A proline sits in a loop just past the end of a helix on the target, a bacterial STAS domain-containing protein. Around it lie exposed backbone groups, several charged side chains and a nonpolar helical patch, which together made up the site for a nanobody.

Target sequence: MPIEYRKNLAVLTDNVTVEEAEGLLGWVQERPEARVDLAGCQHLHTAVLQVLMAADLRVTAWPADAELTAWLRTVLRDRQAA

Starting nanobody: DVQLVESGGGLVQPGGSLRLSCAASGFISSLNAMGWFRQAPGKEREFIGAIILLFGRTYYAVSEKGRFTISRDNSKNTLYLQMNSLRPEDTAVYYCAAKRFLNGIRKAERYSYWGQGTLVTVSS

In silico complex, binder last:
Amino acid sequence: MPIEYRKNLAVLTDNVTVEEAEGLLGWVQERPEARVDLAGCQHLHTAVLQVLMAADLRVTAWPADAELTAWLRTVLRDRQAA
Amino acid sequence: DVQLVESGGGLVQPGGSLRLSCAASGFISSLNAMGWFRQAPGKEREFIGAIILLFGRTYYAVSEKGRFTISRDNSKNTLYLQMNSLRPEDTAVYYCAAKRFLNGIRKAERYSYWGQGTLVTVSS
């Protein structure tokens, strides 16, 4: 599955398609705080990205692809440690 | 900043219906969800339901199954609560609320903006 849900952590891997957006939305809205691991993520559908942008999230790991990471850091308000 | 103004409260007989409105103004582009809460005397503020603004998806407290409907007029930035089959137990101050982040949509402490409240009294 492209998204694995643990207690307060969602692990996004490979190609995260529009089919995953509703599940992510439901998971986020039930949690006061949520974390995401993007290390294995290669692609995100726009609907999934919009959920991530609307959520108060902490990114625990960024994608291996440097260009994708740079893009996502810009869009997700760069939550990396300095 | 965001301002929310509720209207439509009043006295209604048991079994009746009432439509509440919440007009949103200010920096509303920052909002991702809006919701309705109520508070009866001596009770905690209770979640009724909410709408996710981007997707139009509505969520309701389990206890409000089938009697209440949330809708939104995008052109007027107005949130509605249609309440049907009202009972004396529904008597409360009803609040419109809004939040920037989707997290904790059922939790009052996660909402950043609140209206003044509108009183609904259900009595014969």

All structures and binding outcomes here came from computational prediction, and none was measured in an experiment. Residues are numbered sequentially along each chain, not by an antibody scheme. Each mutant was built on the running best, initially the starting nanobody, and compared with it.

With N to K at position 32, in CDR1, the binder was predicted to bind as before. Lysine rested against target A54 just as asparagine had, and its extra length and charge found no new partner. N32 was kept.

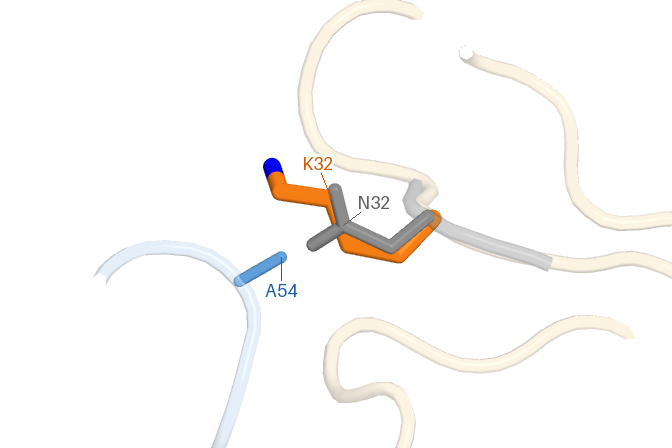
N to K at position 32 beside target A54, with the old side chain gray, the new one orange and target residues blue. Dashes in these pictures mark polar contacts in a single prediction; the discussion ignores those that don't recur across predictions.

When Y to F at position 59 was introduced into CDR2, the target had a looser predicted partner. The tyrosine had lain against target Q29 and hydrogen-bonded to it. Phenylalanine lacks the hydroxyl, which may have mattered here, but the mutant could not be placed reliably enough to tell. Y59 stayed.

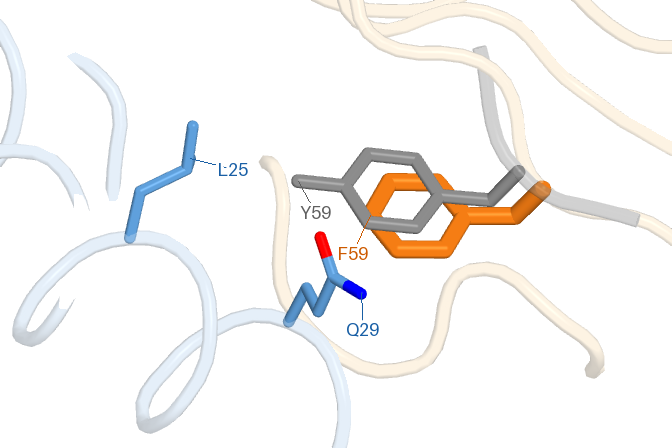
Y to F at position 59, with target L25 and Q29.

G to K at position 104, in CDR3, seemed to enhance predicted affinity. Glycine had made backbone hydrogen bonds with target Q29 and R31. Lysine kept the first and laid its side chain along target E30, R31 and P32, while binder I105 lost its backbone bond to Q29 and binder R106 its salt bridge to E30. The trade apparently paid off in this particular design, and K104 was carried forward.

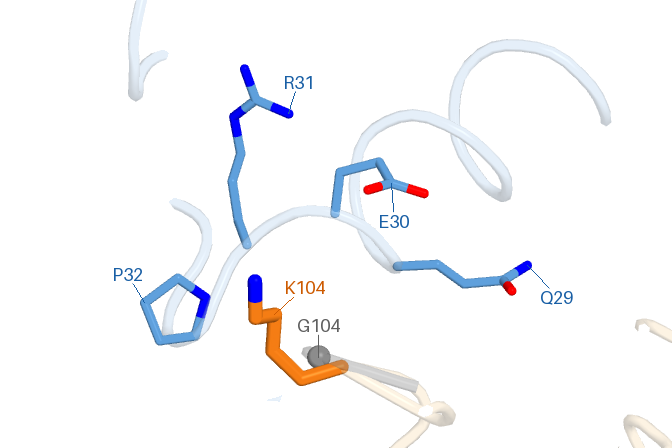
G to K at position 104, with target Q29, E30, R31 and P32.

Through N to T at position 103, CDR3 was modified again, and computed affinity fell sharply. Asparagine had hydrogen-bonded to the backbone of target R31 and D56 while nestling against P32 and D56. Threonine is shorter and probably could not span those two stretches of chain, though its placement was uncertain. The mutation was dropped.

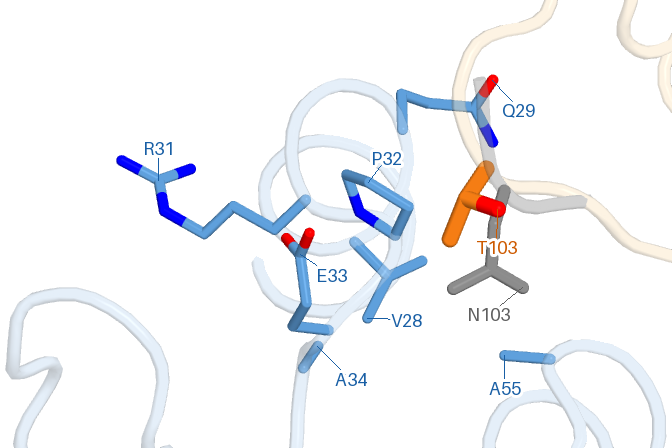
N to T at position 103, with target residues including R31, P32 and A55.

Carrying N to E at position 103, the binder was expected to bind far less readily. No dependable arrangement of the complex emerged. Charged glutamate cannot donate hydrogen bonds as an amide does, and it would bring a negative charge near target D56, so either feature could have hurt. N103 remained.

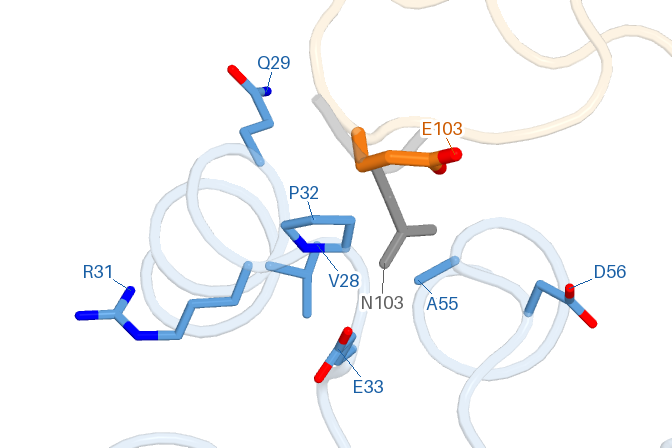
N to E at position 103, with target residues including R31, P32 and D56.

Once L to I at position 102 was built into CDR3, the binder became a tighter partner in the prediction. Leucine had touched target A54 and shared a backbone hydrogen bond with it. Isoleucine preserved both and also reached target V28 and A55, while binder I52 met target L25. A nonpolar side chain branching nearer the backbone seemingly fitted these small hydrophobic residues better. I102 joined K104 in the running best.

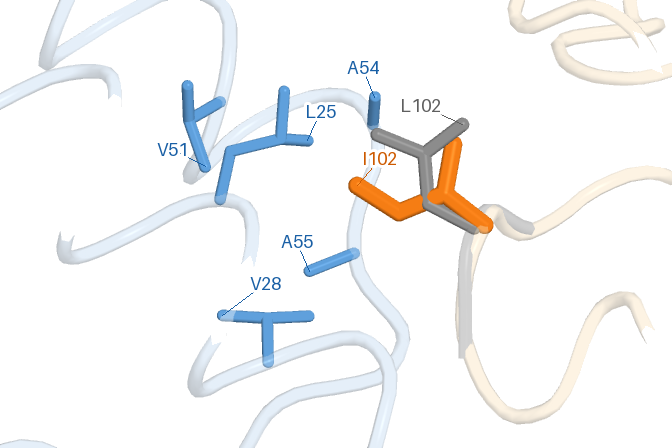
L to I at position 102, with target L25, V28, V51, A54 and A55.

T to I at position 58, in CDR2, appeared to leave modelled affinity intact. Neither side chain made lasting contact with the target, which probably explains the indifference. Binder I105 gained a contact with target Q29 to no evident benefit, and T58 was retained.

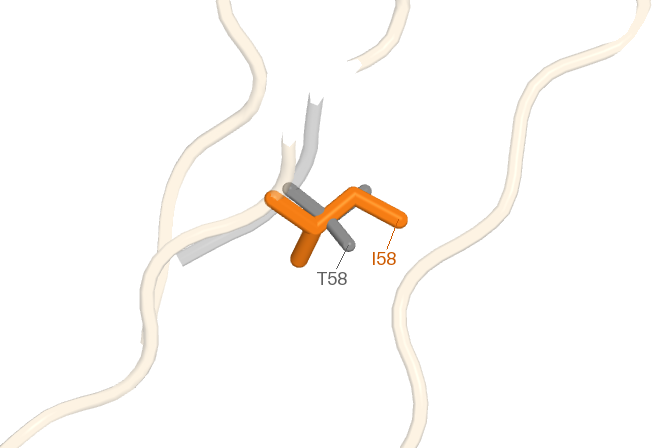
T to I at position 58, with no target residue near enough to be drawn.

The binder was altered by N to S at position 32, and its predicted affinity held steady. Serine kept the contact with target A54 and added a hydrogen bond to target R77, as did the backbones of binder S30 and R100. Such bonds may merely replace bonds to water, so a new one need not be a gain. The running best was unchanged.

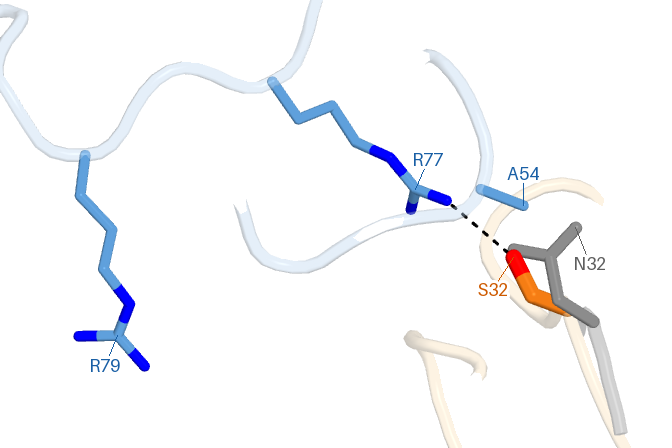
N to S at position 32, with target A54, R77 and R79.

With N to T at position 103, this time beside I102, the binder was predicted to bind far less readily. Asparagine had still been linking the backbone of target R31 and D56, and the threonine mutant again lacked a trustworthy placement. The new neighbour evidently could not compensate, so N103 stayed.

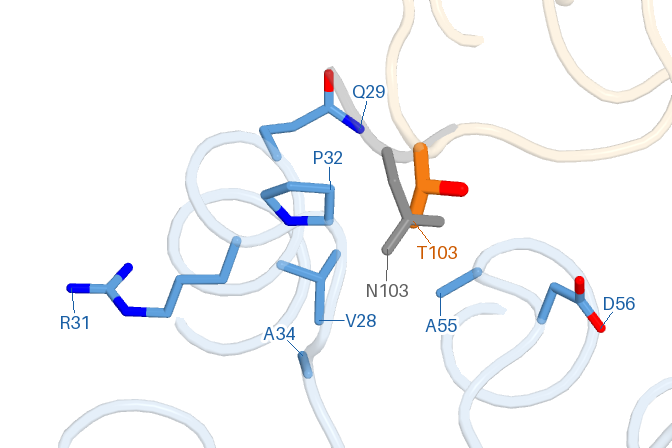
N to T at position 103, with target residues including R31, P32 and D56.

When F to M at position 55 was engineered into CDR2, the target had an equally good predicted partner. Methionine covered target L25, Q50 and V51 as phenylalanine had, although binder R57 stopped leaning on target E22. This suggested that the helical patch needed hydrophobic bulk more than an aromatic ring. F55 was kept.

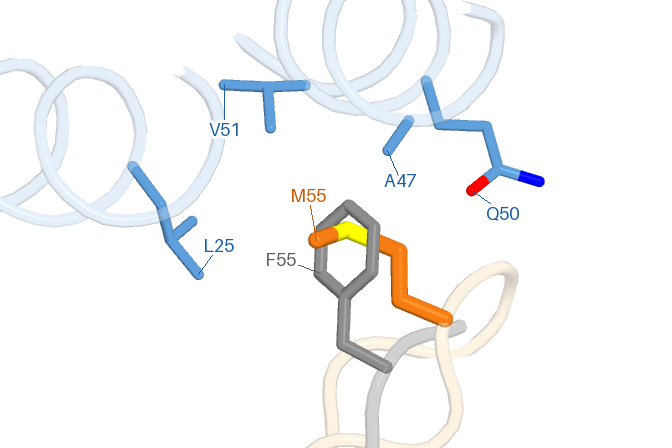
F to M at position 55, with target L25, A47, Q50 and V51.

L to F at position 53, in CDR2, seemed to enhance computed affinity. Neither residue touched the target consistently, but the contacts nearby shifted. Binder L54 gained target L25 and V51, and binder F55 gained target A21. Meanwhile binder R57 lost its contact and salt bridge with target E22, and binder Y59 its hydrogen bond to target Q29. The ring may have acted indirectly, settling the loop onto the nonpolar patch at the expense of polar bonds. F53 was carried forward.

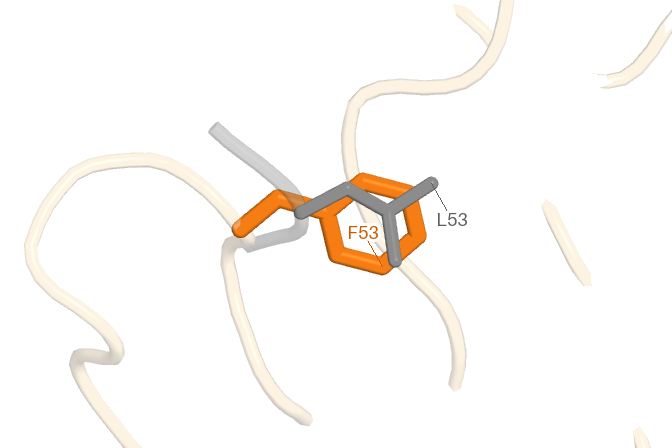
L to F at position 53, with no target residue near enough to be drawn.

Through N to V at position 103 the binder was modified, and its modelled affinity dropped steeply. Valine sat against target P32 and A55 but could not supply asparagine's hydrogen bonds to the R31 and D56 backbone. Other contacts came and went, and even a new salt bridge between binder K104 and target E30 apparently fell short of replacing those bonds. The mutant was set aside.

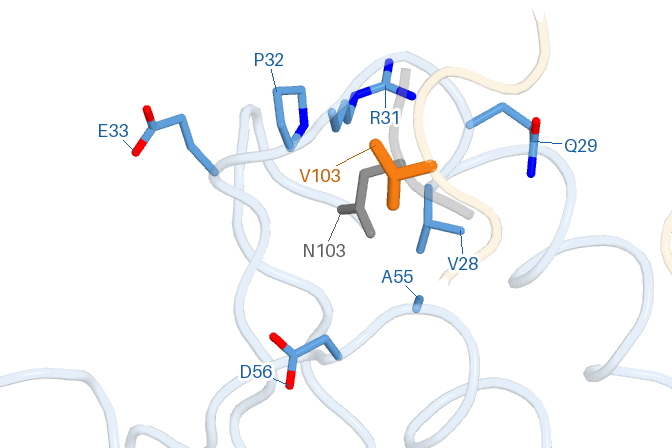
N to V at position 103, with target residues including R31, P32, A55 and D56.

Bearing I to T at position 102, the binder was expected to bind less readily. The backbone bond with target A54 survived, but the side chain left target V28 and A54 for L25. Binder I52 and L54 each lost a contact, while binder R100 gained a salt bridge with target D78. Threonine branches as isoleucine does but is smaller and polar, so branching alone was probably insufficient. I102 remained.

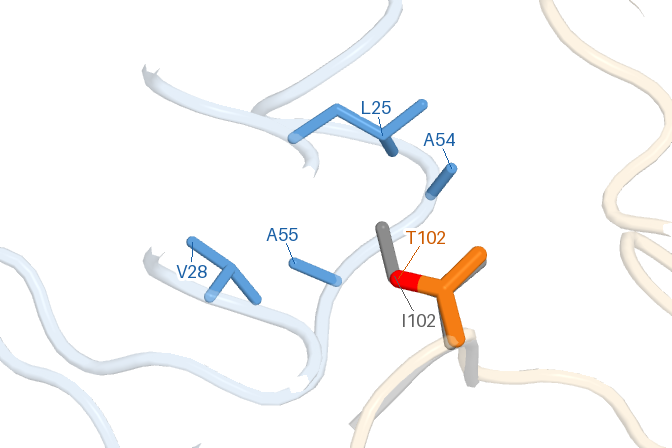
I to T at position 102, with target L25, V28, A54 and A55.

When K to H at position 104 was introduced, the binder was computed to be much the same partner. Histidine kept the backbone bond with target Q29 and the contacts with R31 and P32. It gave up lysine's interactions with target E30 but added a backbone bond with R31, and binder R57 regained its salt bridge to target E22. These changes may have cancelled out, and K104 stayed.

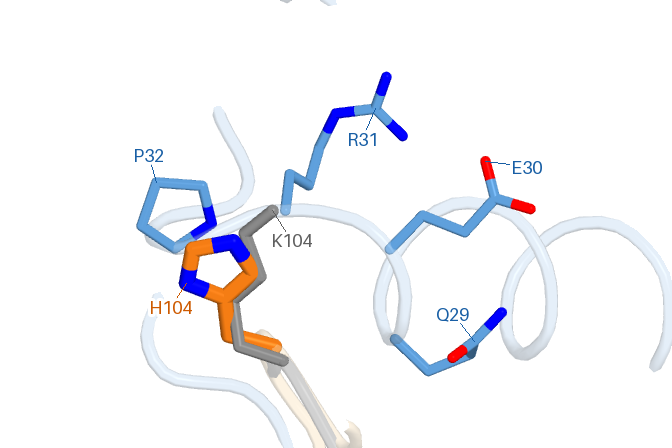
K to H at position 104, with target Q29, E30, R31 and P32.

F to M at position 101, in CDR3, seemed to leave predicted affinity intact. Phenylalanine had lain across target A55, D56 and R79, whereas methionine covered A54, A55 and D56, apparently an adequate substitute. Binder R100 was no longer near the like charges of target R77 and R79, and binder R57 paired with target E22, yet no net gain followed. F101 was retained.

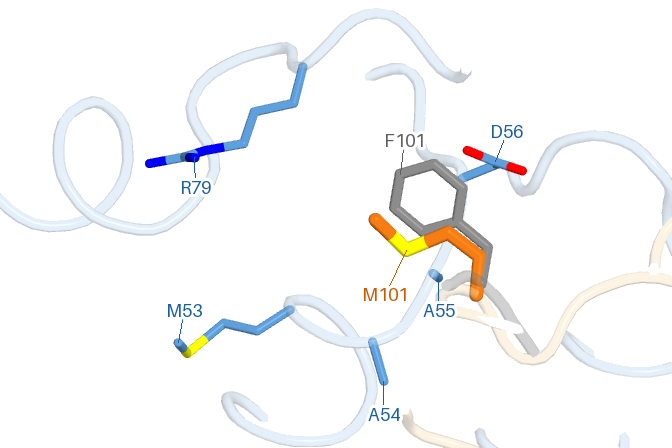
F to M at position 101, with target M53, A54, A55, D56 and R79.

The binder was changed by N to P at position 103, and its computed affinity fell a long way. Like valine, proline touched target P32 and A55 but made no hydrogen bonds to the R31 and D56 backbone. Its ring might also have strained the loop, but the missing amide was the simplest explanation, since every substitution here shared it. N103 was kept.

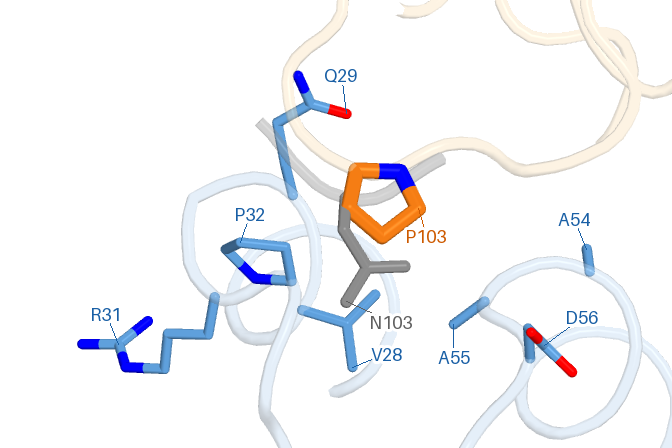
N to P at position 103, with target residues including R31, P32, A55 and D56.

With R to T at position 57, in CDR2, the binder was predicted to bind much less readily. In the running best, arginine's only steady contact had been with target L25, and the mutant could not be positioned with any certainty. Threonine lacks both the reach and a positive charge to complement nearby target E22, but the contacts alone did not explain so large a loss. R57 stayed.

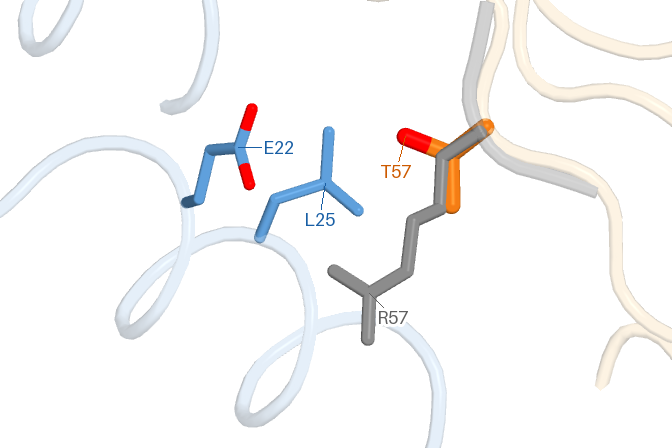
R to T at position 57, with the mutant laid onto the earlier design's pose beside target E22 and L25.

Once K to G at position 104 restored the starting residue, the target had an essentially unchanged predicted partner. Glycine lost lysine's side-chain contacts with target E30, R31 and P32 but made backbone bonds with both Q29 and R31. Binder R57 also paired with target E22, and binder I102 reached target A55. Lysine's earlier advantage thus seemed to depend on the surrounding design. K104 remained in the running best.

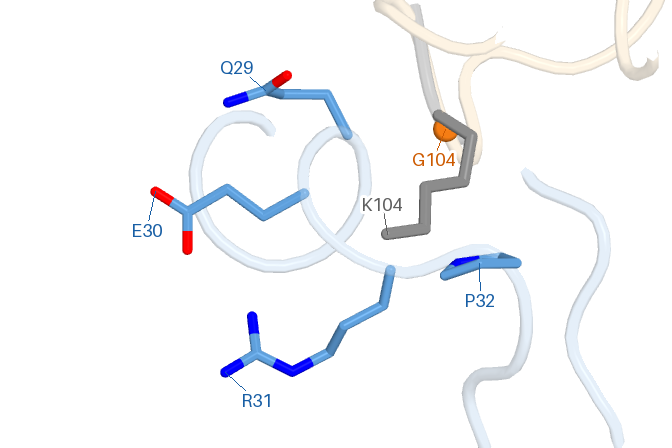
K to G at position 104, with target Q29, E30, R31 and P32.

F to S at position 101 appeared to preserve modelled affinity. Serine exchanged the ring's contacts with target A55, D56 and R79 for a hydrogen bond to D56, while binder I102 picked up A55. This partly charged surface seemingly accepted a small polar residue as readily as a large nonpolar one. The mutation was not adopted.

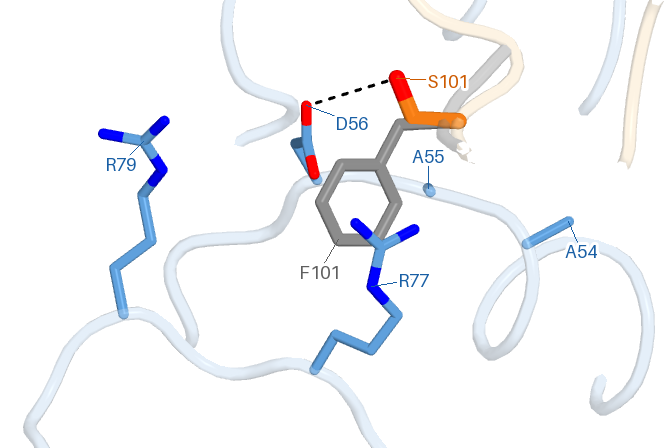
F to S at position 101, with target A54, A55, D56, R77 and R79.

The best design overall combined L to F at position 53, L to I at position 102 and G to K at position 104. It ranked far above the start in predicted binding, and its interface was modelled with confidence.

Final nanobody: DVQLVESGGGLVQPGGSLRLSCAASGFISSLNAMGWFRQAPGKEREFIGAIIFLFGRTYYAVSEKGRFTISRDNSKNTLYLQMNSLRPEDTAVYYCAAKRFINKIRKAERYSYWGQGTLVTVSS

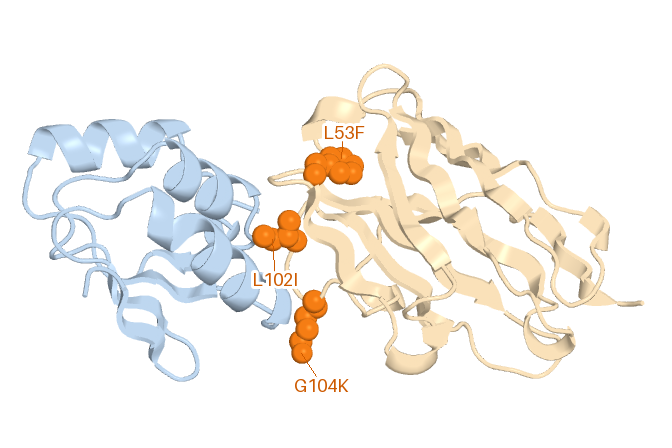
The final complex, with the target pale blue, the binder pale orange and the side chains that differ from the start as orange spheres.

Above all, the predictions favored asparagine at binder position 103, resting on target P32 and hydrogen-bonding to the backbone of R31 and D56. Beside it they preferred isoleucine at 102, against target V28 and A54. Position 104 held target Q29 through its backbone, and lysine, histidine and glycine served about equally in the final setting.

In CDR2, they favored hydrophobic coverage of target L25 and V51, supplied by binder L54 and by phenylalanine or methionine at 55, with apparently indirect help from phenylalanine at 53. They also favored keeping arginine at 57 and tyrosine at 59. Binder positions 32, 58 and 101 tolerated the mutations tried, and extra hydrogen bonds or salt bridges did not reliably help. The changes to avoid, by these predictions, were threonine, glutamate, valine or proline at 103 and threonine at 57, followed by the less costly threonine at 102 and phenylalanine at 59.